User: The surface this nanobody covers on its target, a bacterial cysteine methyltransferase, is mostly helical.

Target sequence: MSFFKEVYRVVKKIPKGKVLSYGQVAAMLGNPRAARQVGWALNGLQKSEKGMTETPWWRVVNKVGYLSIRGDDPTVKFLQRELLEKEGIKVSEEMVVDMDVYGWRQ

Starting nanobody: QVQLQESGGGLVQAGGSLRLSCAASGSSFSKIIFGWYRQAPGKQRELVAVISGDRTESADSVKGRFTISRDNAKNTVYLQMDSLRPEDTAVYYCNAIIPTPRITEYWGQGTQVTVSS

Co-folded model of the target and the binder:
Amino acid sequence: MSFFKEVYRVVKKIPKGKVLSYGQVAAMLGNPRAARQVGWALNGLQKSEKGMTETPWWRVVNKVGYLSIRGDDPTVKFLQRELLEKEGIKVSEEMVVDMDVYGWRQ
Amino acid sequence: QVQLQESGGGLVQAGGSLRLSCAASGSSFSKIIFGWYRQAPGKQRELVAVISGDRTESADSVKGRFTISRDNAKNTVYLQMDSLRPEDTAVYYCNAIIPTPRITEYWGQGTQVTVSS
Repeated sequence: MSFFKEVYRVVKKIPKGKVLSYGQVAAMLGNPRAARQVGWALNGLQKSEKGMTETPWWRVVNKVGYLSIRGDDPTVKFLQRELLEKEGIKVSEEMVVDMDVYGWRQ
Repeated sequence: QVQLQESGGGLVQAGGSLRLSCAASGSSFSKIIFGWYRQAPGKQRELVAVISGDRTESADSVKGRFTISRDNAKNTVYLQMDSLRPEDTAVYYCNAIIPTPRITEYWGQGTQVTVSS
């Protein structure tokens, strides 16, 4: 199974209302140094409506809780916030999620 | 389904102003992420401004000159364009993203803005 498919499999397990960091996803795959590659896999999902809906990419944030998906596209950042807030996750004005409150303890 | 209709484009002299409107019809307006994009001939389409709730972001090239806003009662998003320059000449497109229940994206047909010197 490709690394991207393994990323999607792990991300699909994140419960509604919880988040993981890119590094936590990478560690769950046995490759804790692959956080950047996890980001690449999730950015690929934005190419199709089906991919964007079926894999909960919005539940992945950086290690301090910042919404860092595609850092130069504020439309995607606003979309991620809307999806997290609909799940009851509070997002600060600085686009940060409280990892102590919403972090998934696998 | 959401349908987007832009209006307000036209010919304007450098230093002038235009206000673009994008009327959205169909579903509820309040949770839609609206954007304005533009495309000049031979160039890639680029983000101009985006609005989600009360929060906005604009491209660096238009900051201080263009303002995105919305009127939820009229289901309309606006782009106020001030201090227009010839390089702002492009087709301007309205974009809408509905986050739930499925992420869906809609585009308007575009409106031409031409800024003459």

What does that surface offer?

Reply: One target helix presents hydrophobic Phe78 and Leu79, flanked by Pro74, Thr75 and charged Arg81 and Glu82. The binder's CDR3 loop also reaches target Glu49, Met52 and Thr53. Numbering runs sequentially along each chain, without an antibody scheme. All structures and outcomes here are computed predictions, with nothing measured experimentally.

User: What does a round of Ile33Ser/Thr56Ser/Thr104Ile do to the binder?

Reply: Ile33 in CDR1 rests on target Phe78, Leu79 and Glu82, Thr56 in CDR2 grazes Phe78, and Thr104 in CDR3 meets Glu49. The variant is predicted to bind far more weakly, with no reliable placement. Serine may leave the hydrophobic patch uncovered, though the edits cannot be separated.

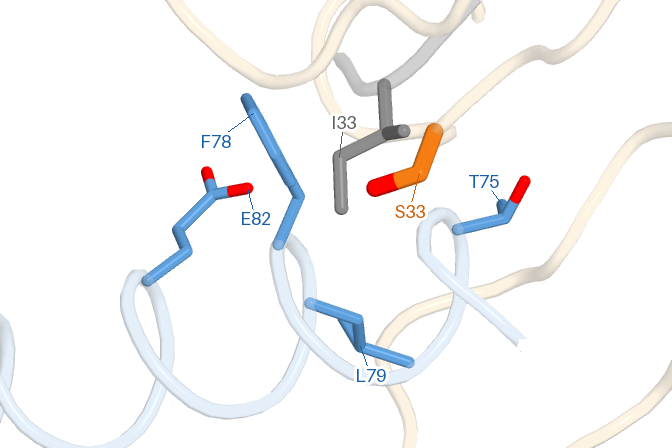
Ile33Ser beside target Phe78, Leu79 and Glu82, with the old side chain gray, the new one orange and target residues blue. Each close-up shows one of several predicted models, with close polar atoms joined by dashes; the text follows the consensus of the predictions, so the two can differ.

User: What about Ile51Met/Ile103Arg?

Reply: Ile51 in CDR2 skims target Phe78. Ile103 in CDR3 contacts target Met52, Trp57, Leu79 and Leu83, with a backbone hydrogen bond to Thr53. Predicted binding is essentially unchanged, so the starting design stays. Arg103 forms a salt bridge with target Asp73 and a hydrogen bond to Thr75, perhaps offsetting the lost packing.

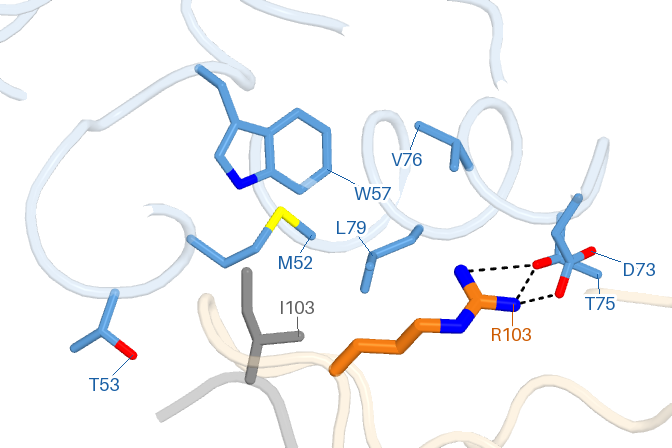
Ile103Arg among target Met52, Trp57, Asp73 and Thr75.

User: And Ser52Leu/Pro99Asn?

Reply: Ser52 in CDR2 touches target Phe78 and hydrogen-bonds to Arg81 and Glu82, while Pro99 in CDR3 lies against target Leu79, Glu82 and Leu83. The pair is predicted to impair binding severely, and no dependable complex emerges. Leucine's side chain cannot hydrogen-bond, and polar asparagine probably suits the target's leucines poorly.

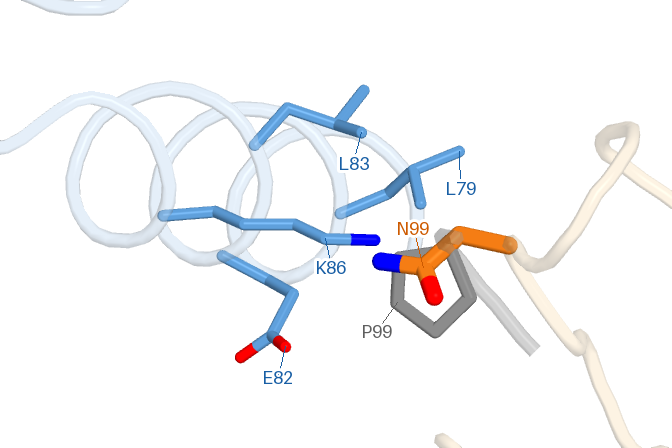
Pro99Asn near target Leu79, Glu82 and Leu83.

User: How does Glu57Asp/Pro99Phe fare?

Reply: Glu57 in CDR2 leans on target Pro74 and Phe78, and Pro99 on Leu79, Glu82 and Leu83. This variant is predicted to bind more weakly. The shorter Asp57 loses target Phe78, while Phe99 keeps proline's partners. Either the lost contact or the ring's bulk could be responsible.

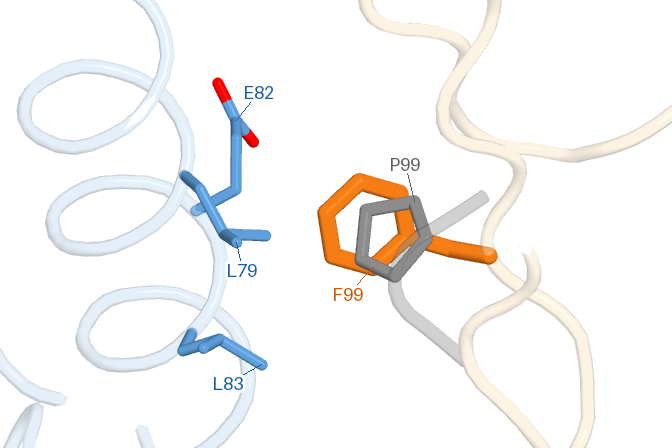
Pro99Phe by target Leu79, Glu82 and Leu83, with the old binder laid onto the new pose.

User: What happens with Val50Ala/Pro101Ile/Thr104Pro?

Reply: Val50 in CDR2 sits on target Pro74, Thr75 and Phe78. In CDR3, Pro101 brushes target Thr53 and Thr104 meets Glu49. The edits are predicted to diminish binding greatly. Ala50 keeps the same neighbors, while Ile101 and Pro104 only graze the target. These contacts hardly explain so large a drop, though moving a proline may reshape CDR3.

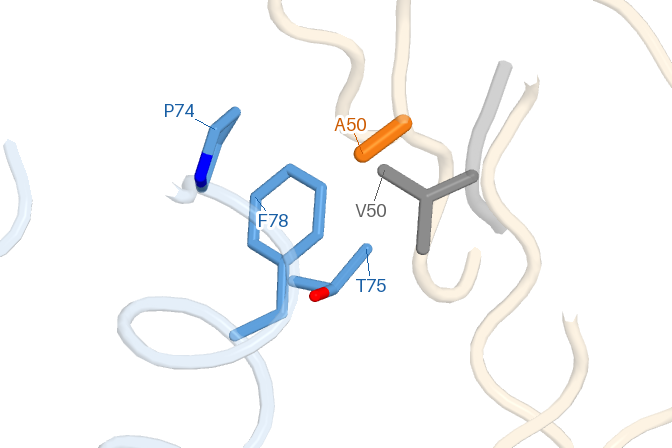
Val50Ala against target Pro74, Thr75 and Phe78.

User: And Thr56Ser/Arg102Ile/Thr104Val?

Reply: Thr56 skims target Phe78, Arg102 in CDR3 touches Thr53, and Thr104 touches Glu49. The set is predicted to impair binding. Ile102 reaches target Met52, but Ser56 and Val104 make no lasting contact. Binder Arg55 trades target Phe78 for a salt bridge with Glu85, and binder Pro99 leaves Leu79, so thinner hydrophobic coverage may be the cost.

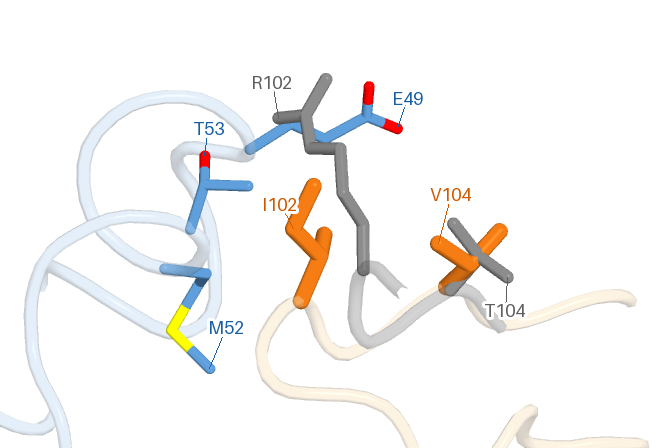
Arg102Ile/Thr104Val near target Glu49, Met52 and Thr53, with the old binder laid onto the new pose.

User: What of Ser52Asp/Arg55Gln/Thr56Ser?

Reply: In CDR2, Ser52 hydrogen-bonds to target Arg81 and Glu82, Arg55 lies on target Phe78 and the like-charged Arg81, and Thr56 grazes Phe78. The result is predicted to bind more weakly. Asp52 gains a salt bridge and Gln55 a hydrogen bond, both with target Arg81. However, Asp52 also sits close to target Glu82, and repulsion may outweigh those gains.

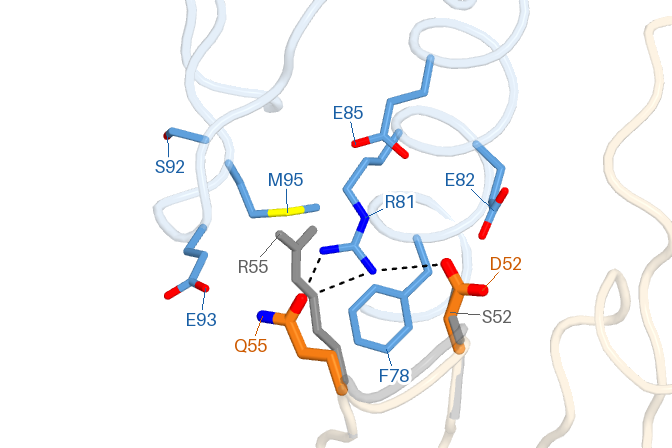
Ser52Asp/Arg55Gln beside target Phe78, Arg81 and Glu82.

User: How about Ser52Lys/Glu105Arg?

Reply: Ser52 has those hydrogen bonds to target Arg81 and Glu82, while Glu105 in CDR3 has no stable partner. The pair is predicted to boost binding, giving the best design so far. Lys52 lies along target Phe78 and forms a salt bridge with Glu82, and Arg105 makes a backbone hydrogen bond to target Glu49. Added positive charge plausibly suits these acidic surroundings, though neither edit is tested alone.

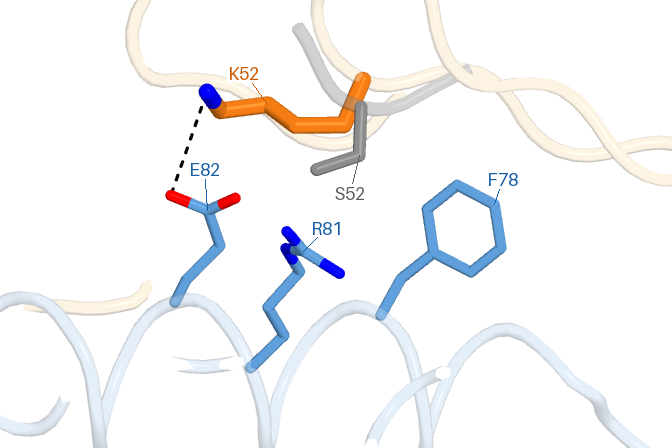
Ser52Lys beside target Phe78, Arg81 and Glu82.

User: From there, what does Asp54Gly/Pro99Ile/Ile103Gly do?

Reply: Asp54 in CDR2 has no steady contact, Pro99 touches target Leu79 and Glu82, and Ile103 engages target Met52, Thr53 and Leu79. The variant is predicted to bind more tightly, and all three edits carry forward. Ile99 keeps proline's partners, and Gly103 merely brushes target Leu79. Binder Pro101 now touches target Trp58 and makes a backbone hydrogen bond to Trp57, suggesting that the loop has room to settle differently.

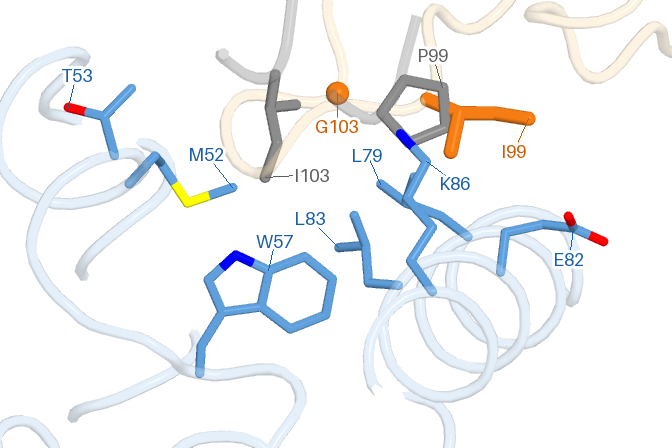
Pro99Ile/Ile103Gly among target Met52, Trp57, Leu79 and Glu82.

User: And Glu57Asp/Ser58Tyr/Arg102Leu?

Reply: Glu57 rests on target Pro74 and Phe78, its neighbor Ser58 has no regular partner, and Arg102 now touches target Glu49. The round is predicted to improve binding and becomes the best design so far. Asp57 retains only Phe78, Tyr58 still has no partner, and Leu102 spans target Glu49, Met52 and Thr53. That broader packing may help, although its effect is not isolated.

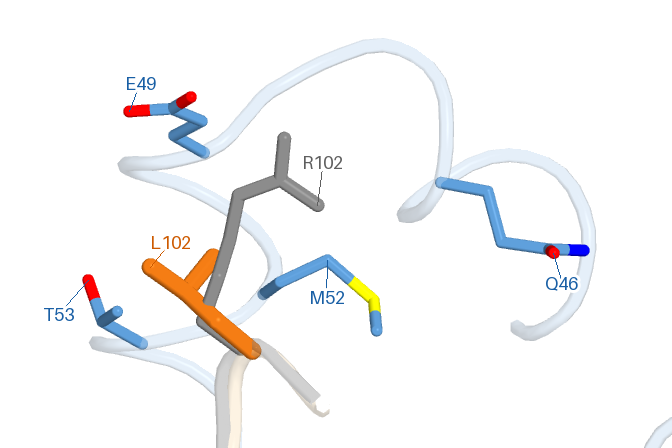
Arg102Leu near target Glu49, Met52 and Thr53.

User: What comes of Pro101Ile/Leu102Lys?

Reply: Pro101 engages target Trp57 and Trp58, and Leu102 covers Glu49, Met52 and Thr53. The variant is predicted to bind much more weakly. Lys102 gains a salt bridge with target Glu49 but loses Met52, and Ile101 lacks the backbone bond to Trp57. The new charge pair apparently cannot replace the loop's earlier fit.

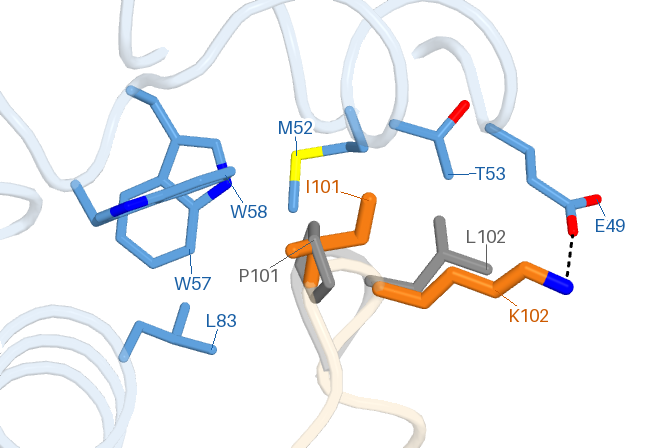
Pro101Ile/Leu102Lys among target Glu49, Met52, Trp57 and Trp58.

User: What about Val50Phe/Ile97His/Ile99His?

Reply: Val50 contacts target Thr75 and Phe78. In CDR3, Ile97 touches target Thr75, and Ile99 meets Leu79 and Glu82, with a backbone hydrogen bond to Lys86. The edits are predicted to diminish binding sharply, leaving the pose uncertain. Three rings may fit poorly where aliphatic side chains lay against the helix.

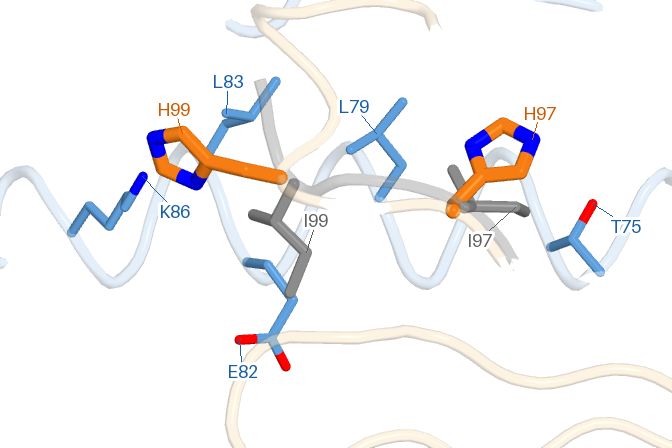
Ile97His/Ile99His near target Thr75, Leu79 and Glu82, with the variant laid onto the earlier design's pose.

User: And Ile33Arg/Val50Met?

Reply: Ile33 covers target Phe78 and Leu79, and Val50 covers Thr75 and Phe78. This pair is predicted to impair binding greatly. Arg33 leaves the hydrophobic patch for a salt bridge with target Glu82, while binder Lys52 loses its own bridge there. Met50 keeps only Phe78. Packing seems to be sacrificed for a charge pair the binder already had.

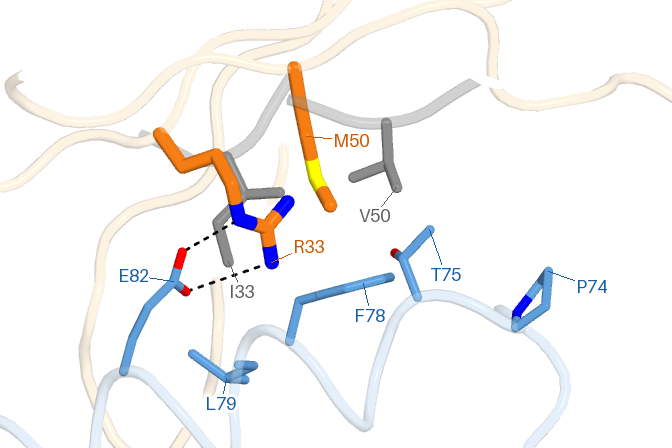
Ile33Arg/Val50Met beside target Thr75, Phe78, Leu79 and Glu82.

User: How does Leu102Val/Gly103Phe fare?

Reply: Leu102 lies across target Glu49, Met52 and Thr53, and Gly103 skims Leu79. The variant is predicted to bind far more weakly. Phe103 occupies target Met52, Thr53 and Leu79, and Val102 shifts to Thr53 and Trp58. Binder Ile97 and Ile99 lose target Thr75 and Leu79 respectively, so the ring may be displacing CDR3.

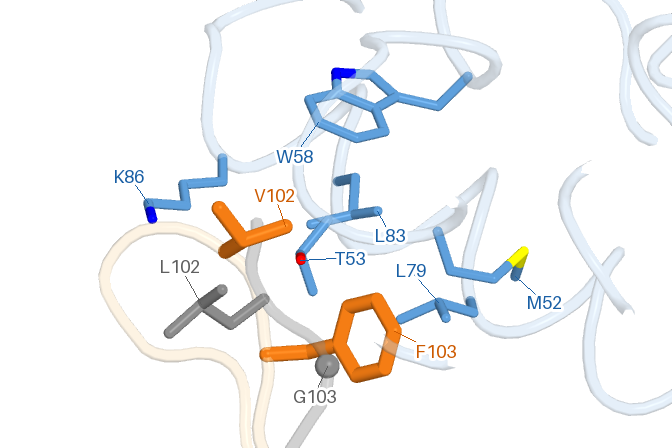
Leu102Val/Gly103Phe by target Met52, Thr53, Trp58 and Leu79, with the old binder laid onto the new pose.

User: What does Lys52Ser/Asp57Glu/Ile99Pro do?

Reply: Lys52 pairs with target Glu82, Asp57 touches Phe78, and Ile99 rests on Leu79 and Glu82. Restoring these starting residues is predicted to diminish binding. Ser52 hydrogen-bonds to target Arg81 and Glu82, and Glu57 pairs with target Lys77. That probably fails to repay the lost Glu82 salt bridge and Pro99's missing contact with Leu79.

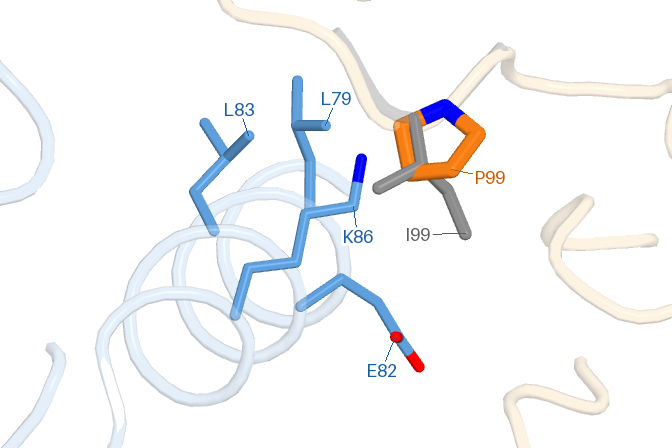
Ile99Pro near target Leu79, Glu82 and Lys86.

User: And Thr56Ile/Ile99Tyr?

Reply: Thr56 only grazes target Phe78, whereas Ile99 engages Leu79, Glu82 and Lys86. The design is predicted to bind much more weakly and has no trustworthy pose. Tyrosine may be too bulky, consistent with the other rounds that place a ring at binder position 99.

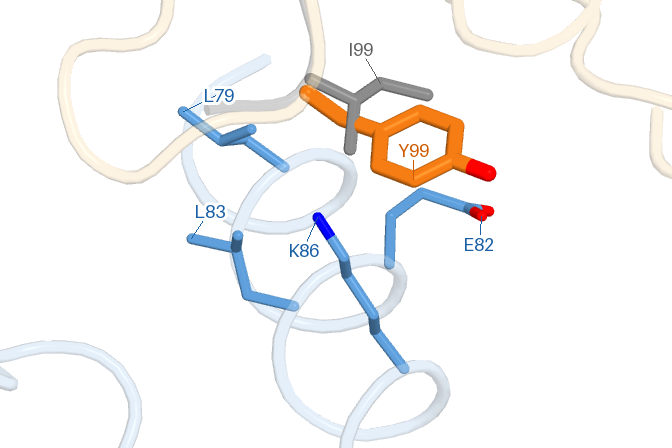
Ile99Tyr beside target Leu79, Glu82, Leu83 and Lys86.

User: What about Pro101Phe/Arg105Leu?

Reply: Pro101 meets target Trp57 and Trp58, while Arg105 now has a salt bridge with target Asp73 and a hydrogen bond to Thr75. The edits are predicted to impair binding severely, with no reliable complex to inspect. Leucine cannot make those polar links, and losing proline may loosen the loop.

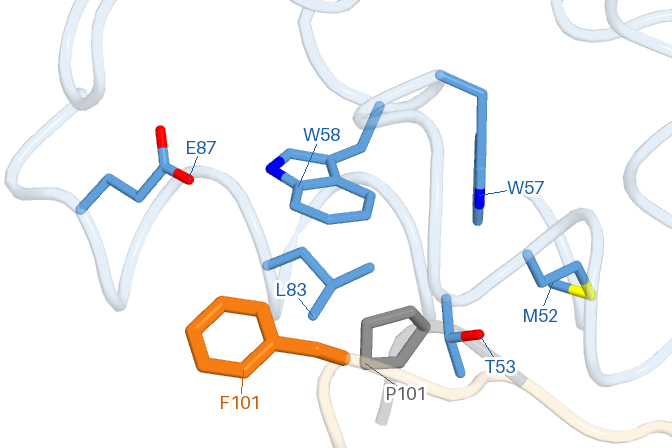
Pro101Phe near target Thr53, Trp57 and Trp58.

User: And Arg55Phe/Pro101Ile/Arg105Ile?

Reply: Arg55 lies on target Phe78 and Arg81 and pairs with Glu85. Pro101 meets the target's two tryptophans, and Arg105 holds its Asp73 and Thr75. The combination is predicted to diminish binding greatly, and the binder's placement is unresolved. Removing two salt bridges along with the proline is a plausible cause.

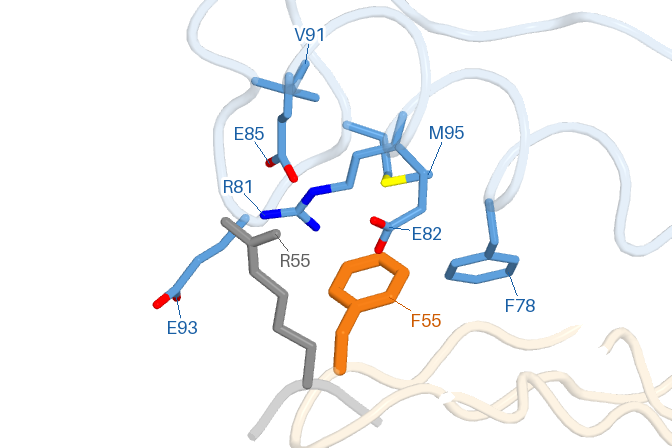
Arg55Phe beside target Phe78, Arg81 and Glu85.

User: Which design is best overall?

Reply: The one carrying Ser52Lys/Asp54Gly/Glu57Asp/Ser58Tyr/Pro99Ile/Arg102Leu/Ile103Gly/Glu105Arg. It is predicted to bind far more tightly than the start, with a confidently modelled interface.

Its sequence: QVQLQESGGGLVQAGGSLRLSCAASGSSFSKIIFGWYRQAPGKQRELVAVIKGGRTDYADSVKGRFTISRDNAKNTVYLQMDSLRPEDTAVYYCNAIIITPLGTRYWGQGTQVTVSS

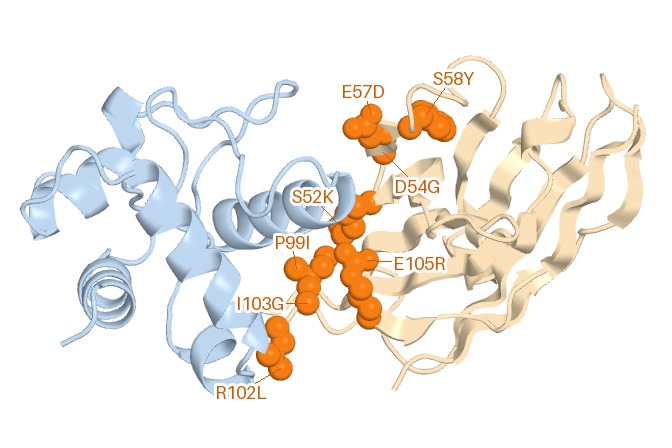
The whole final complex, target pale blue and binder pale orange, with side chains that differ from the start as orange spheres.

User: So what does this target want from a binder?

Reply: The predictions favor aliphatic side chains, binder Ile33, Val50, Ile97 and Ile99, over target Thr75, Phe78 and Leu79, supported by framework Tyr37 and Leu47. Around that core they favor positive charges, with binder Lys52, Arg55 and Arg105 pairing with target Glu82, Glu85 and Asp73 respectively. In CDR3 they favor Pro101 against the target's tryptophans, Leu102 over its Met52, and a small Gly103.

They disfavor rings at binder positions 50, 99 and 103, an acid at 52, replacing Pro101 or Arg105, and salt bridges gained at the expense of core packing. Every round combines edits, so these preferences for single positions remain inferences.